# Reshaping a nanobody against an archaeal EF1B domain

The target is the guanine nucleotide exchange domain of an archaeal translation elongation factor EF1B protein: MGKMLVIFKLYAEENGQLEGILEEAKALKSAEFKDAKREPIAFGLECLKVGFVLPDKIEGVLEKLEADLKAIPNVTEAEQAGMTLL

The starting binder is a 123-residue nanobody: QVQLQESGGGLVQAGGSLRLSCTASGRTDSIHVIGWFRQAPGKEREFVATVYLEFDITDYADSVKGRFTISRDNAKNTVYLQMNSLKPEDTAVYYCAARLSPWSPSRDEYDYWGQGTQVTVSS

Folding the sequences together gives this model.
Amino acid sequence: MGKMLVIFKLYAEENGQLEGILEEAKALKSAEFKDAKREPIAFGLECLKVGFVLPDKIEGVLEKLEADLKAIPNVTEAEQAGMTLL
Amino acid sequence: QVQLQESGGGLVQAGGSLRLSCTASGRTDSIHVIGWFRQAPGKEREFVATVYLEFDITDYADSVKGRFTISRDNAKNTVYLQMNSLKPEDTAVYYCAARLSPWSPSRDEYDYWGQGTQVTVSS
């Protein structure tokens, strides 16, 4: 069974919300959280760039991860930023 | 554009350890993934381990999990493969490979390959 690494960018209204978003992302059970970092957007605002590992042959797992990320409190947008099979 | 050089191979007794190095030169800031592969005589090249450099995310083939560990030194543009508890079955030429894209539809799609370093594990 192969795996895929998926990178998401998570956006919030202000930088102070990113730590809570990160804690919720780490707690998700829909995918294996691997790492995260902040990435500057503009004017001092940052987004949270997070990496997850998923099985690559199970239908719907990526869509569920995306939905779970969008449901995190204070996340205004979740954007897929990369995907590679491992 | 990117050159990869493996080193650290050699002869070791079963149960022993070796550390391989993969040093990159050229457009190293464009590398997103470094992978380790190996090929024994008469067999197909197989995946060993990978690191996604932006996040330090690693993965390992089941056959080496728990025994092999990737680490790196960004200042030297070098990725290491620490191989512990070596078995005769680990005997192979080990290759490192680099991928310049964060998007890949195949786990074997790498843009640049090193020339390989021989690891021989005797019983």
């Amino acid at each position: 069974m192969g795996k895929m690494l998926v990178i998401f960018k998570l956006y919030a209204e202000e930088n102070g919300q990113l730590e809570g978003i990160l804690e919720e992302a780490k707690a998700l059970k829909s995918a294996e959280f691997k790492d995260a970092k902040r990435e500057p957007i503009a004017f001092g605002l940052e987004c949270l760039k997070v990496g997850f590992v998923l099985p690559d042959k199970i239908e719907g797992v990526l869509e569920k991860l995306e939905a779970d990320l969008k449901a995190i409190p204070n996340v205004t947008e979740a954007e897929q930023a990369g995907m590679t099979l491992l | 554009q990117v050159q990869l050089q493996e080193s650290g191979g050699g002869l070791v007794q079963a149960g022993g350890s070796l550390r391989l190095s993969c040093t990159a030169s050229g457009r190293t800031d464009s590398i997103h993934v470094i992978g380790w592969f190996r090929q024994a005589p008469g067999k197909e090249r197989e995946f060993v381990a990978t690191v996604y450099l932006e996040f330090d995310i690693t993965d390992y083939a089941d056959s080496v999990k728990g025994r092999f560990t990737i680490s790196r030194d960004n200042a030297k543009n070098t990725v290491y493969l620490q191989m512990n508890s070596l078995k005769p079955e680990d005997t192979a030429v080990y290759y490192c490979a680099a991928r310049l894209s964060p998007w890949s539809p195949s786990r074997d799609e790498y843009d640049y390959w090193g020339q390989g370093t021989q690891v021989t594990v005797s019983s």

The site lies mostly on the target's beta strands. The nanobody's CDR2 covers target L5, I7, K34 to K37 and K49, while CDR3 runs along target Q80 to the terminal L86. Numbering is sequential along each chain and follows no antibody scheme. None of these binders has been made or assayed; all structures and outcomes are computed.

## 1. S104G

Binder S104, in CDR3, forms main-chain hydrogen bonds with the backbone of target M83 and L85. The glycine mutant ranks lower than its parent, the starting design, and cannot be placed reliably on the target. Glycine can make the same bonds, so the likely problem is a loop too flexible to hold them in register.

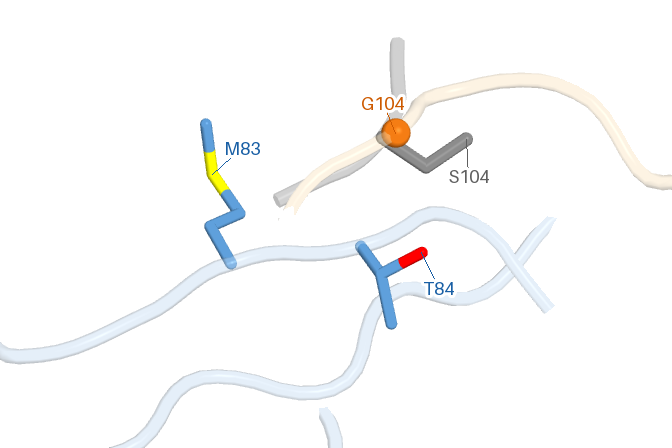
S104G beside target M83 and T84, with the old side chain in gray, the new one in orange and target residues in blue. Each close-up shows one of several predicted models, with close polar atoms joined by dashes; the text counts only contacts that most of the models share.

## 2. E54L

In CDR2, E54 forms a salt bridge with target K49 but also sits near the negative charge of target E39. With leucine, the nanobody is less likely to bind, by the model. No dependable pose emerges. The salt bridge is probably worth more than any relief from repulsion.

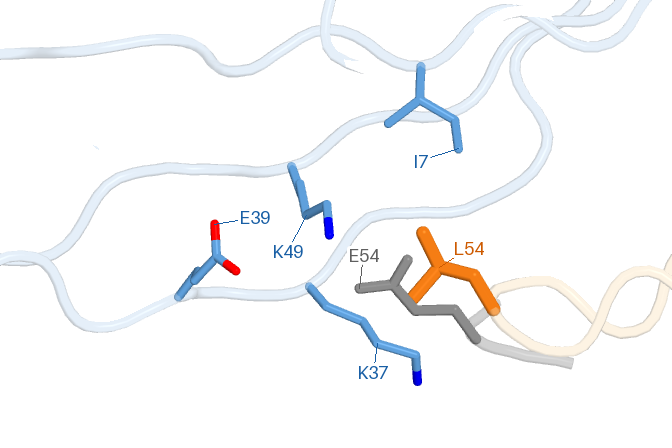
E54L with target I7, K37, E39 and K49.

## 3. S104Y

This substitution puts a large ring where serine pairs with the backbone of target M83 and L85. The ranking hardly moves, and the parent stays. Tyrosine preserves the pairing and rests against target T84, suggesting that there is room for bulk but little reward for it.

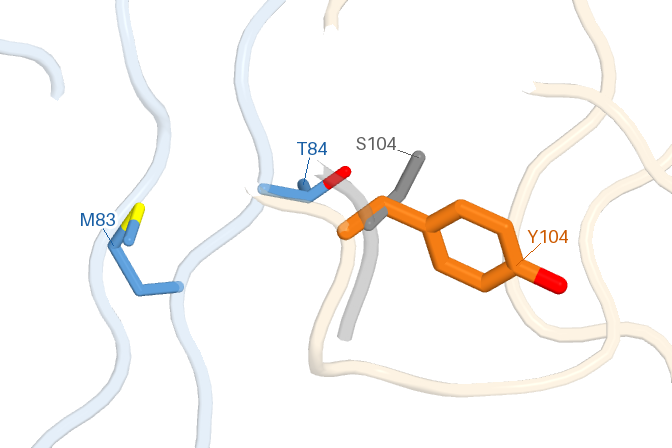
S104Y with target M83 and T84.

## 4. V33L

V33, in CDR1, has no consistent contact with the target. The leucine mutant ranks higher and becomes the parent. Its longer side chain just grazes target T84, L85 and L86. It may fill spare space or support the neighboring loops, though such faint contacts leave the reason open.

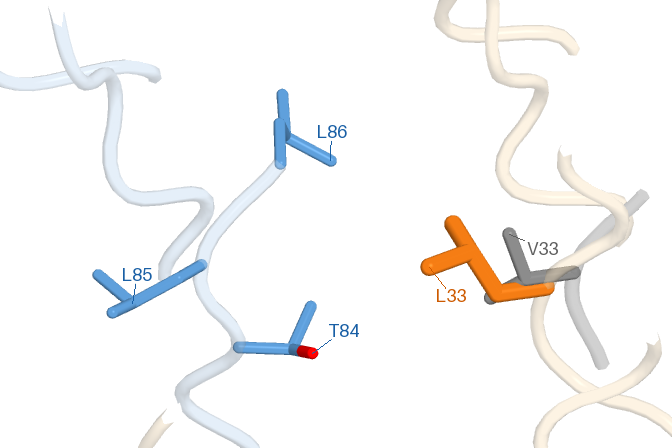
V33L with target T84, L85 and L86.

## 5. W103Y

W103 of CDR3 lies across target Q80, A81, G82 and M83. Tyrosine ranks about level with it, so tryptophan is retained. The smaller ring loses Q80 but covers the rest and hydrogen-bonds to the backbone of A81 and G82, plausibly an even trade.

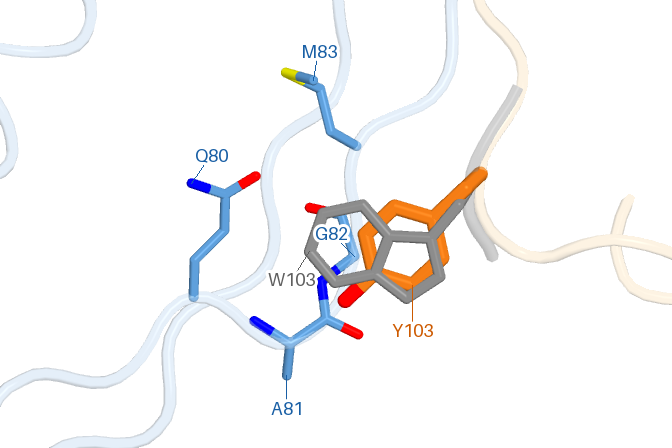
W103Y along target Q80 to M83.

## 6. S104A

In this parent, binder S104 touches target T84 as well as pairing with M83 and L85. Alanine leaves the ranking essentially unchanged and is not carried forward. Only the backbone bond to M83 persists, yet the serine hydroxyl seems dispensable.

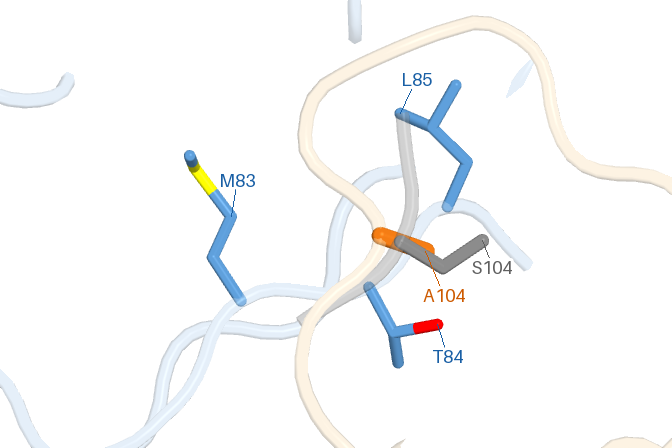
S104A with target M83, T84 and L85.

## 7. R99Y

R99, in CDR3, hydrogen-bonds to target T84 and the backbone of L85. The mutant ranks lower. Tyrosine finds no lasting contact, and binder Y52 loses its contact with target T84 while binder L33 gains one. A rigid ring probably cannot reach the acceptors that the long, flexible arginine does.

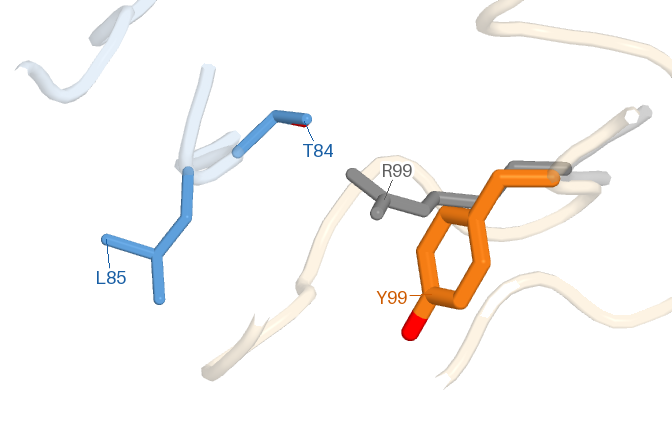
R99Y with target T84 and L85.

## 8. I57V

I57 of CDR2 sits against target L5 and K34. Trimming it to valine makes binding more likely, by the model, and the substitution joins V33L in the parent. Valine keeps only the K34 contact, while binder F55 now also reaches target V50 and G51. The smaller neighbor may let that ring settle more fully onto the sheet.

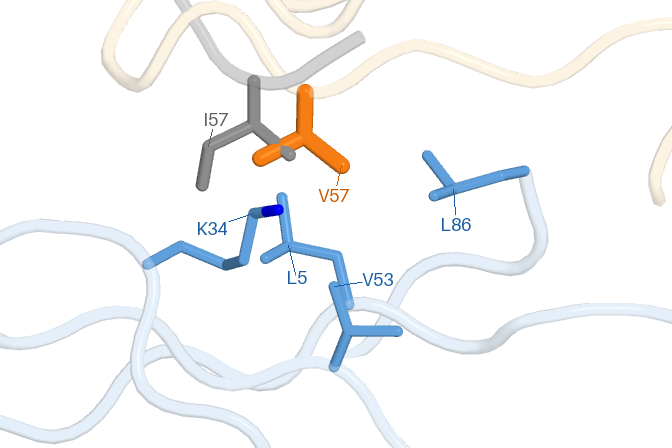
I57V with target L5, K34, V53 and L86.

## 9. W103T

Here threonine replaces the tryptophan covering target Q80 to M83. This mutant ranks below the parent. Threonine only brushes target M83 and T84, and binder S104 loses its backbone bond to M83. Since tyrosine is tolerated, the position seems to need a broad aromatic face over the small target residues A81 and G82, which may also steady the strand pairing.

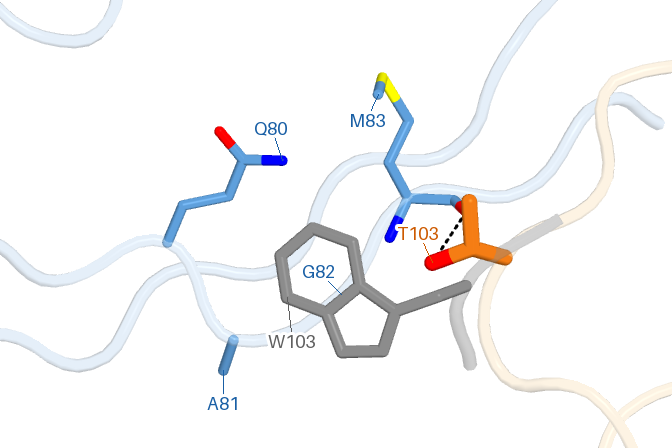
W103T along target Q80 to M83.

## 10. V57D

Binder V57 leans on target K34, and aspartate would put a negative charge beside that lysine. The mutant ranks far lower, with no reliable bound arrangement. Both isoleucine and valine fit here, so the contact probably involves the lysine's hydrocarbon stem. A carboxylate in such a spot would give up water without a well-placed partner.

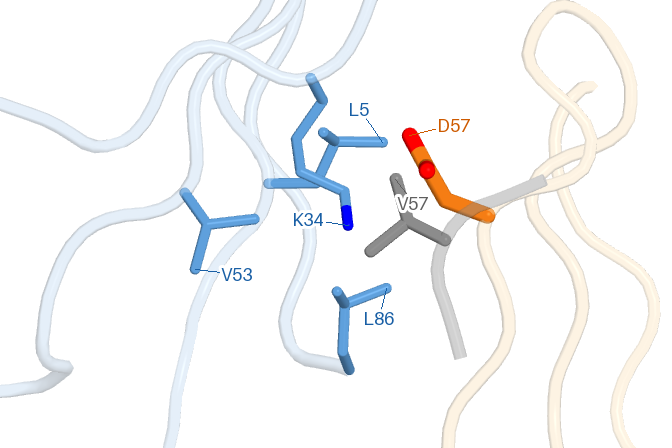
V57D with target L5, K34, V53 and L86.

## 11. F55Y

F55, in CDR2, nestles among target I7, D35 to K37 and K49 to G51. Adding a hydroxyl makes the nanobody less likely to bind, by the model. The ring keeps only I7 and G51, and other contacts shift: binder W103 replaces Y52 against target I7, and binder P102 loses its backbone bond to target M83. The pocket appears too snug or too nonpolar for the hydroxyl.

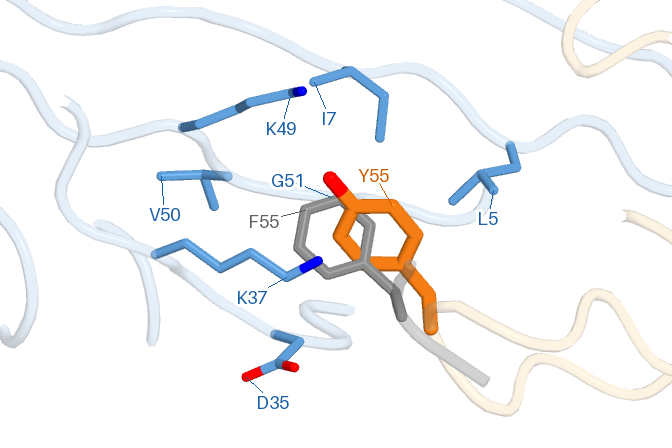
F55Y among target L5, I7, D35, K37 and K49 to G51.

## 12. Y52I

Y52 of CDR2 spans target L5, I7 and T84. Isoleucine ranks lower. It exchanges I7 for L86, while binder T50 loses target L86, binder F55 loses target A36, and binder R99 no longer bonds to target T84. New bonds to T84 from binder H32 and P102 apparently do not compensate. The tyrosine may help position both loops.

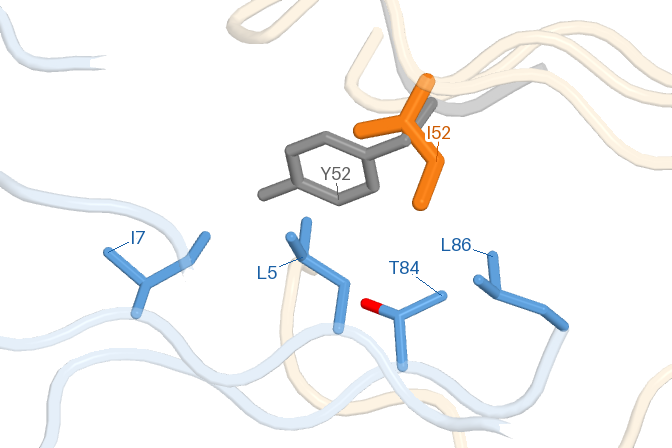
Y52I with target L5, I7, T84 and L86.

## 13. P105L

P105, in CDR3, makes only glancing contact with target L85. Leucine ranks higher and is carried forward. It lightly touches target M83 and L85, too little to explain the gain. A nonpolar side chain may suit those neighbors, or removing proline may ease the loop's geometry.

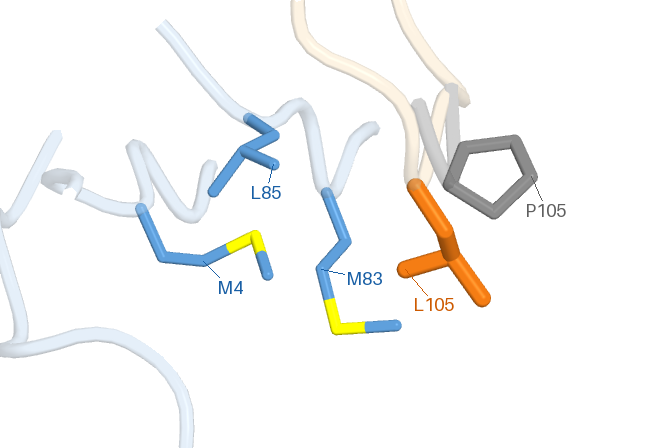
P105L with target M4, M83 and L85.

## 14. S104A

Now next to L105, binder S104 still pairs with the backbone of target M83 and L85. Alanine again ranks about the same, and serine stays. The pairing survives and the methyl group meets target T84, consistent with a position that works mainly through its backbone.

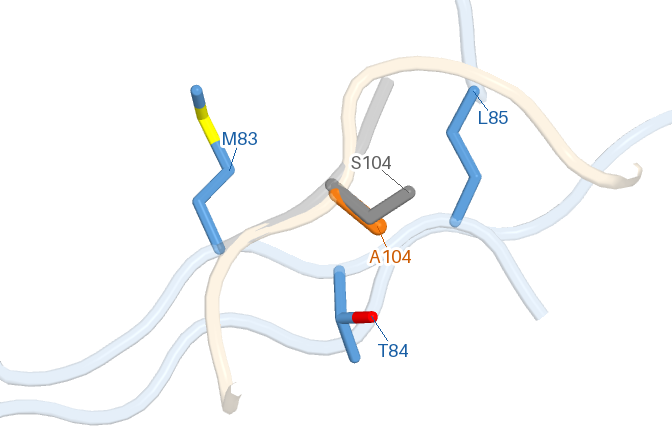
S104A beside target M83, T84 and L85.

## 15. R107Y

R107 of CDR3 hydrogen-bonds to the backbone of target L86. By the model, the tyrosine mutant is less likely to bind. Yet it touches target G2, D56, L85 and L86, and hydrogen-bonds to target D56 and the K3 backbone. These added contacts do not explain the drop. One possibility is that arginine's charge suits the terminal carboxylate of L86.

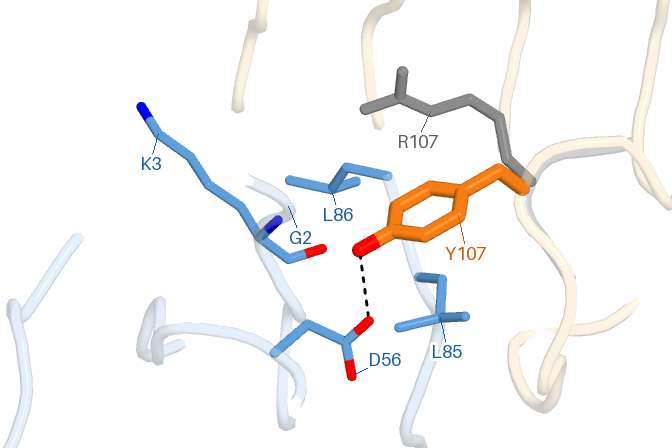
R107Y with target G2, K3, D56, L85 and L86.

## 16. P102N

P102, in CDR3, rests on target G82 and shares a backbone hydrogen bond with M83. Asparagine ranks higher, giving a new parent. It keeps both interactions and adds a hydrogen bond to the backbone of target A81, which probably secures the loop further along the strand. Elsewhere, binder E54 is no longer close to target E39, which may also help.

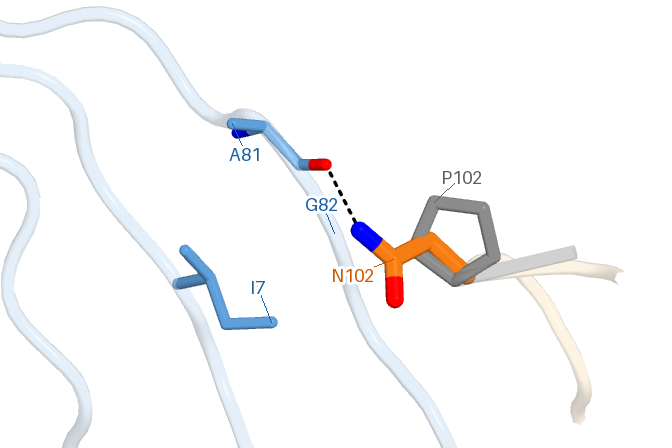
P102N with target I7, A81 and G82.

## 17. S101G

S101 of CDR3 only skims target T84. The glycine mutant ranks lower, so serine remains. The faint contact is unchanged and offers no explanation, although extra loop flexibility is a plausible cost.

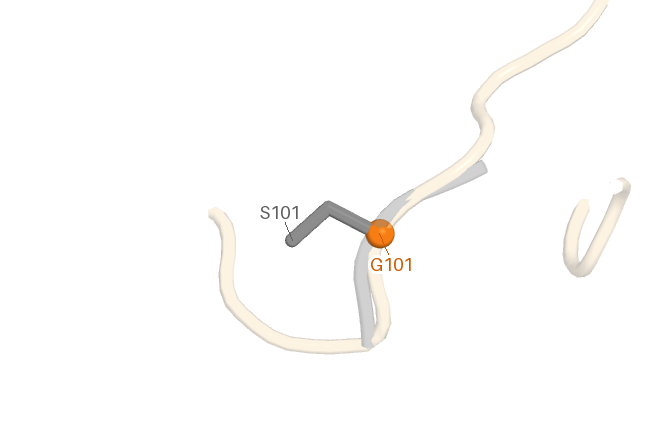
S101G, with no target residue near enough to be drawn.

## The resulting design

The best design carries V33L/I57V/P102N/P105L: QVQLQESGGGLVQAGGSLRLSCTASGRTDSIHLIGWFRQAPGKEREFVATVYLEFDVTDYADSVKGRFTISRDNAKNTVYLQMNSLKPEDTAVYYCAARLSNWSLSRDEYDYWGQGTQVTVSS

It ranks far higher than the starting nanobody, and its interface is predicted with confidence.

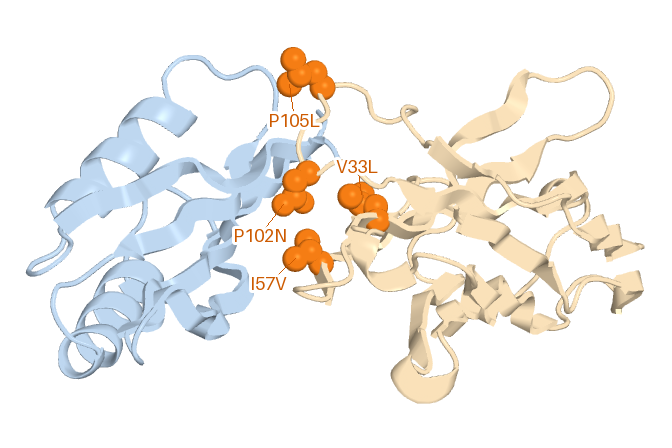
The whole final complex, with the target in pale blue, the binder in pale orange and the side chains of V33L/I57V/P102N/P105L as orange spheres.

## What this target wants from a binder

The predictions favor a CDR3 that pairs with the target's last strand, using the backbones of binder positions 102 and 104 against target M83 and L85. Asparagine at 102 extends the hydrogen bonding, and 103 needs an aromatic ring, either tryptophan or tyrosine. Position 104 accepts serine, alanine or tyrosine. Arginines at binder 99 and 107 engage target T84 to L86, and leucine is favored at binder 33 and 105 despite little direct contact.

In CDR2, the predictions favor tyrosine at 52 over target L5 and I7, phenylalanine at 55 in the adjoining pocket, and a compact valine at 57. Binder E54 supplies a salt bridge to target K49. Binder D59 does the same with target K3, though no mutant tests it.

The changes to avoid, by the model, are glycine at binder 101 or 104, a small residue at 103, tyrosine in place of either arginine, isoleucine at 52, loss of the acid at 54, a hydroxyl on the ring at 55 and, above all, a negative charge at 57.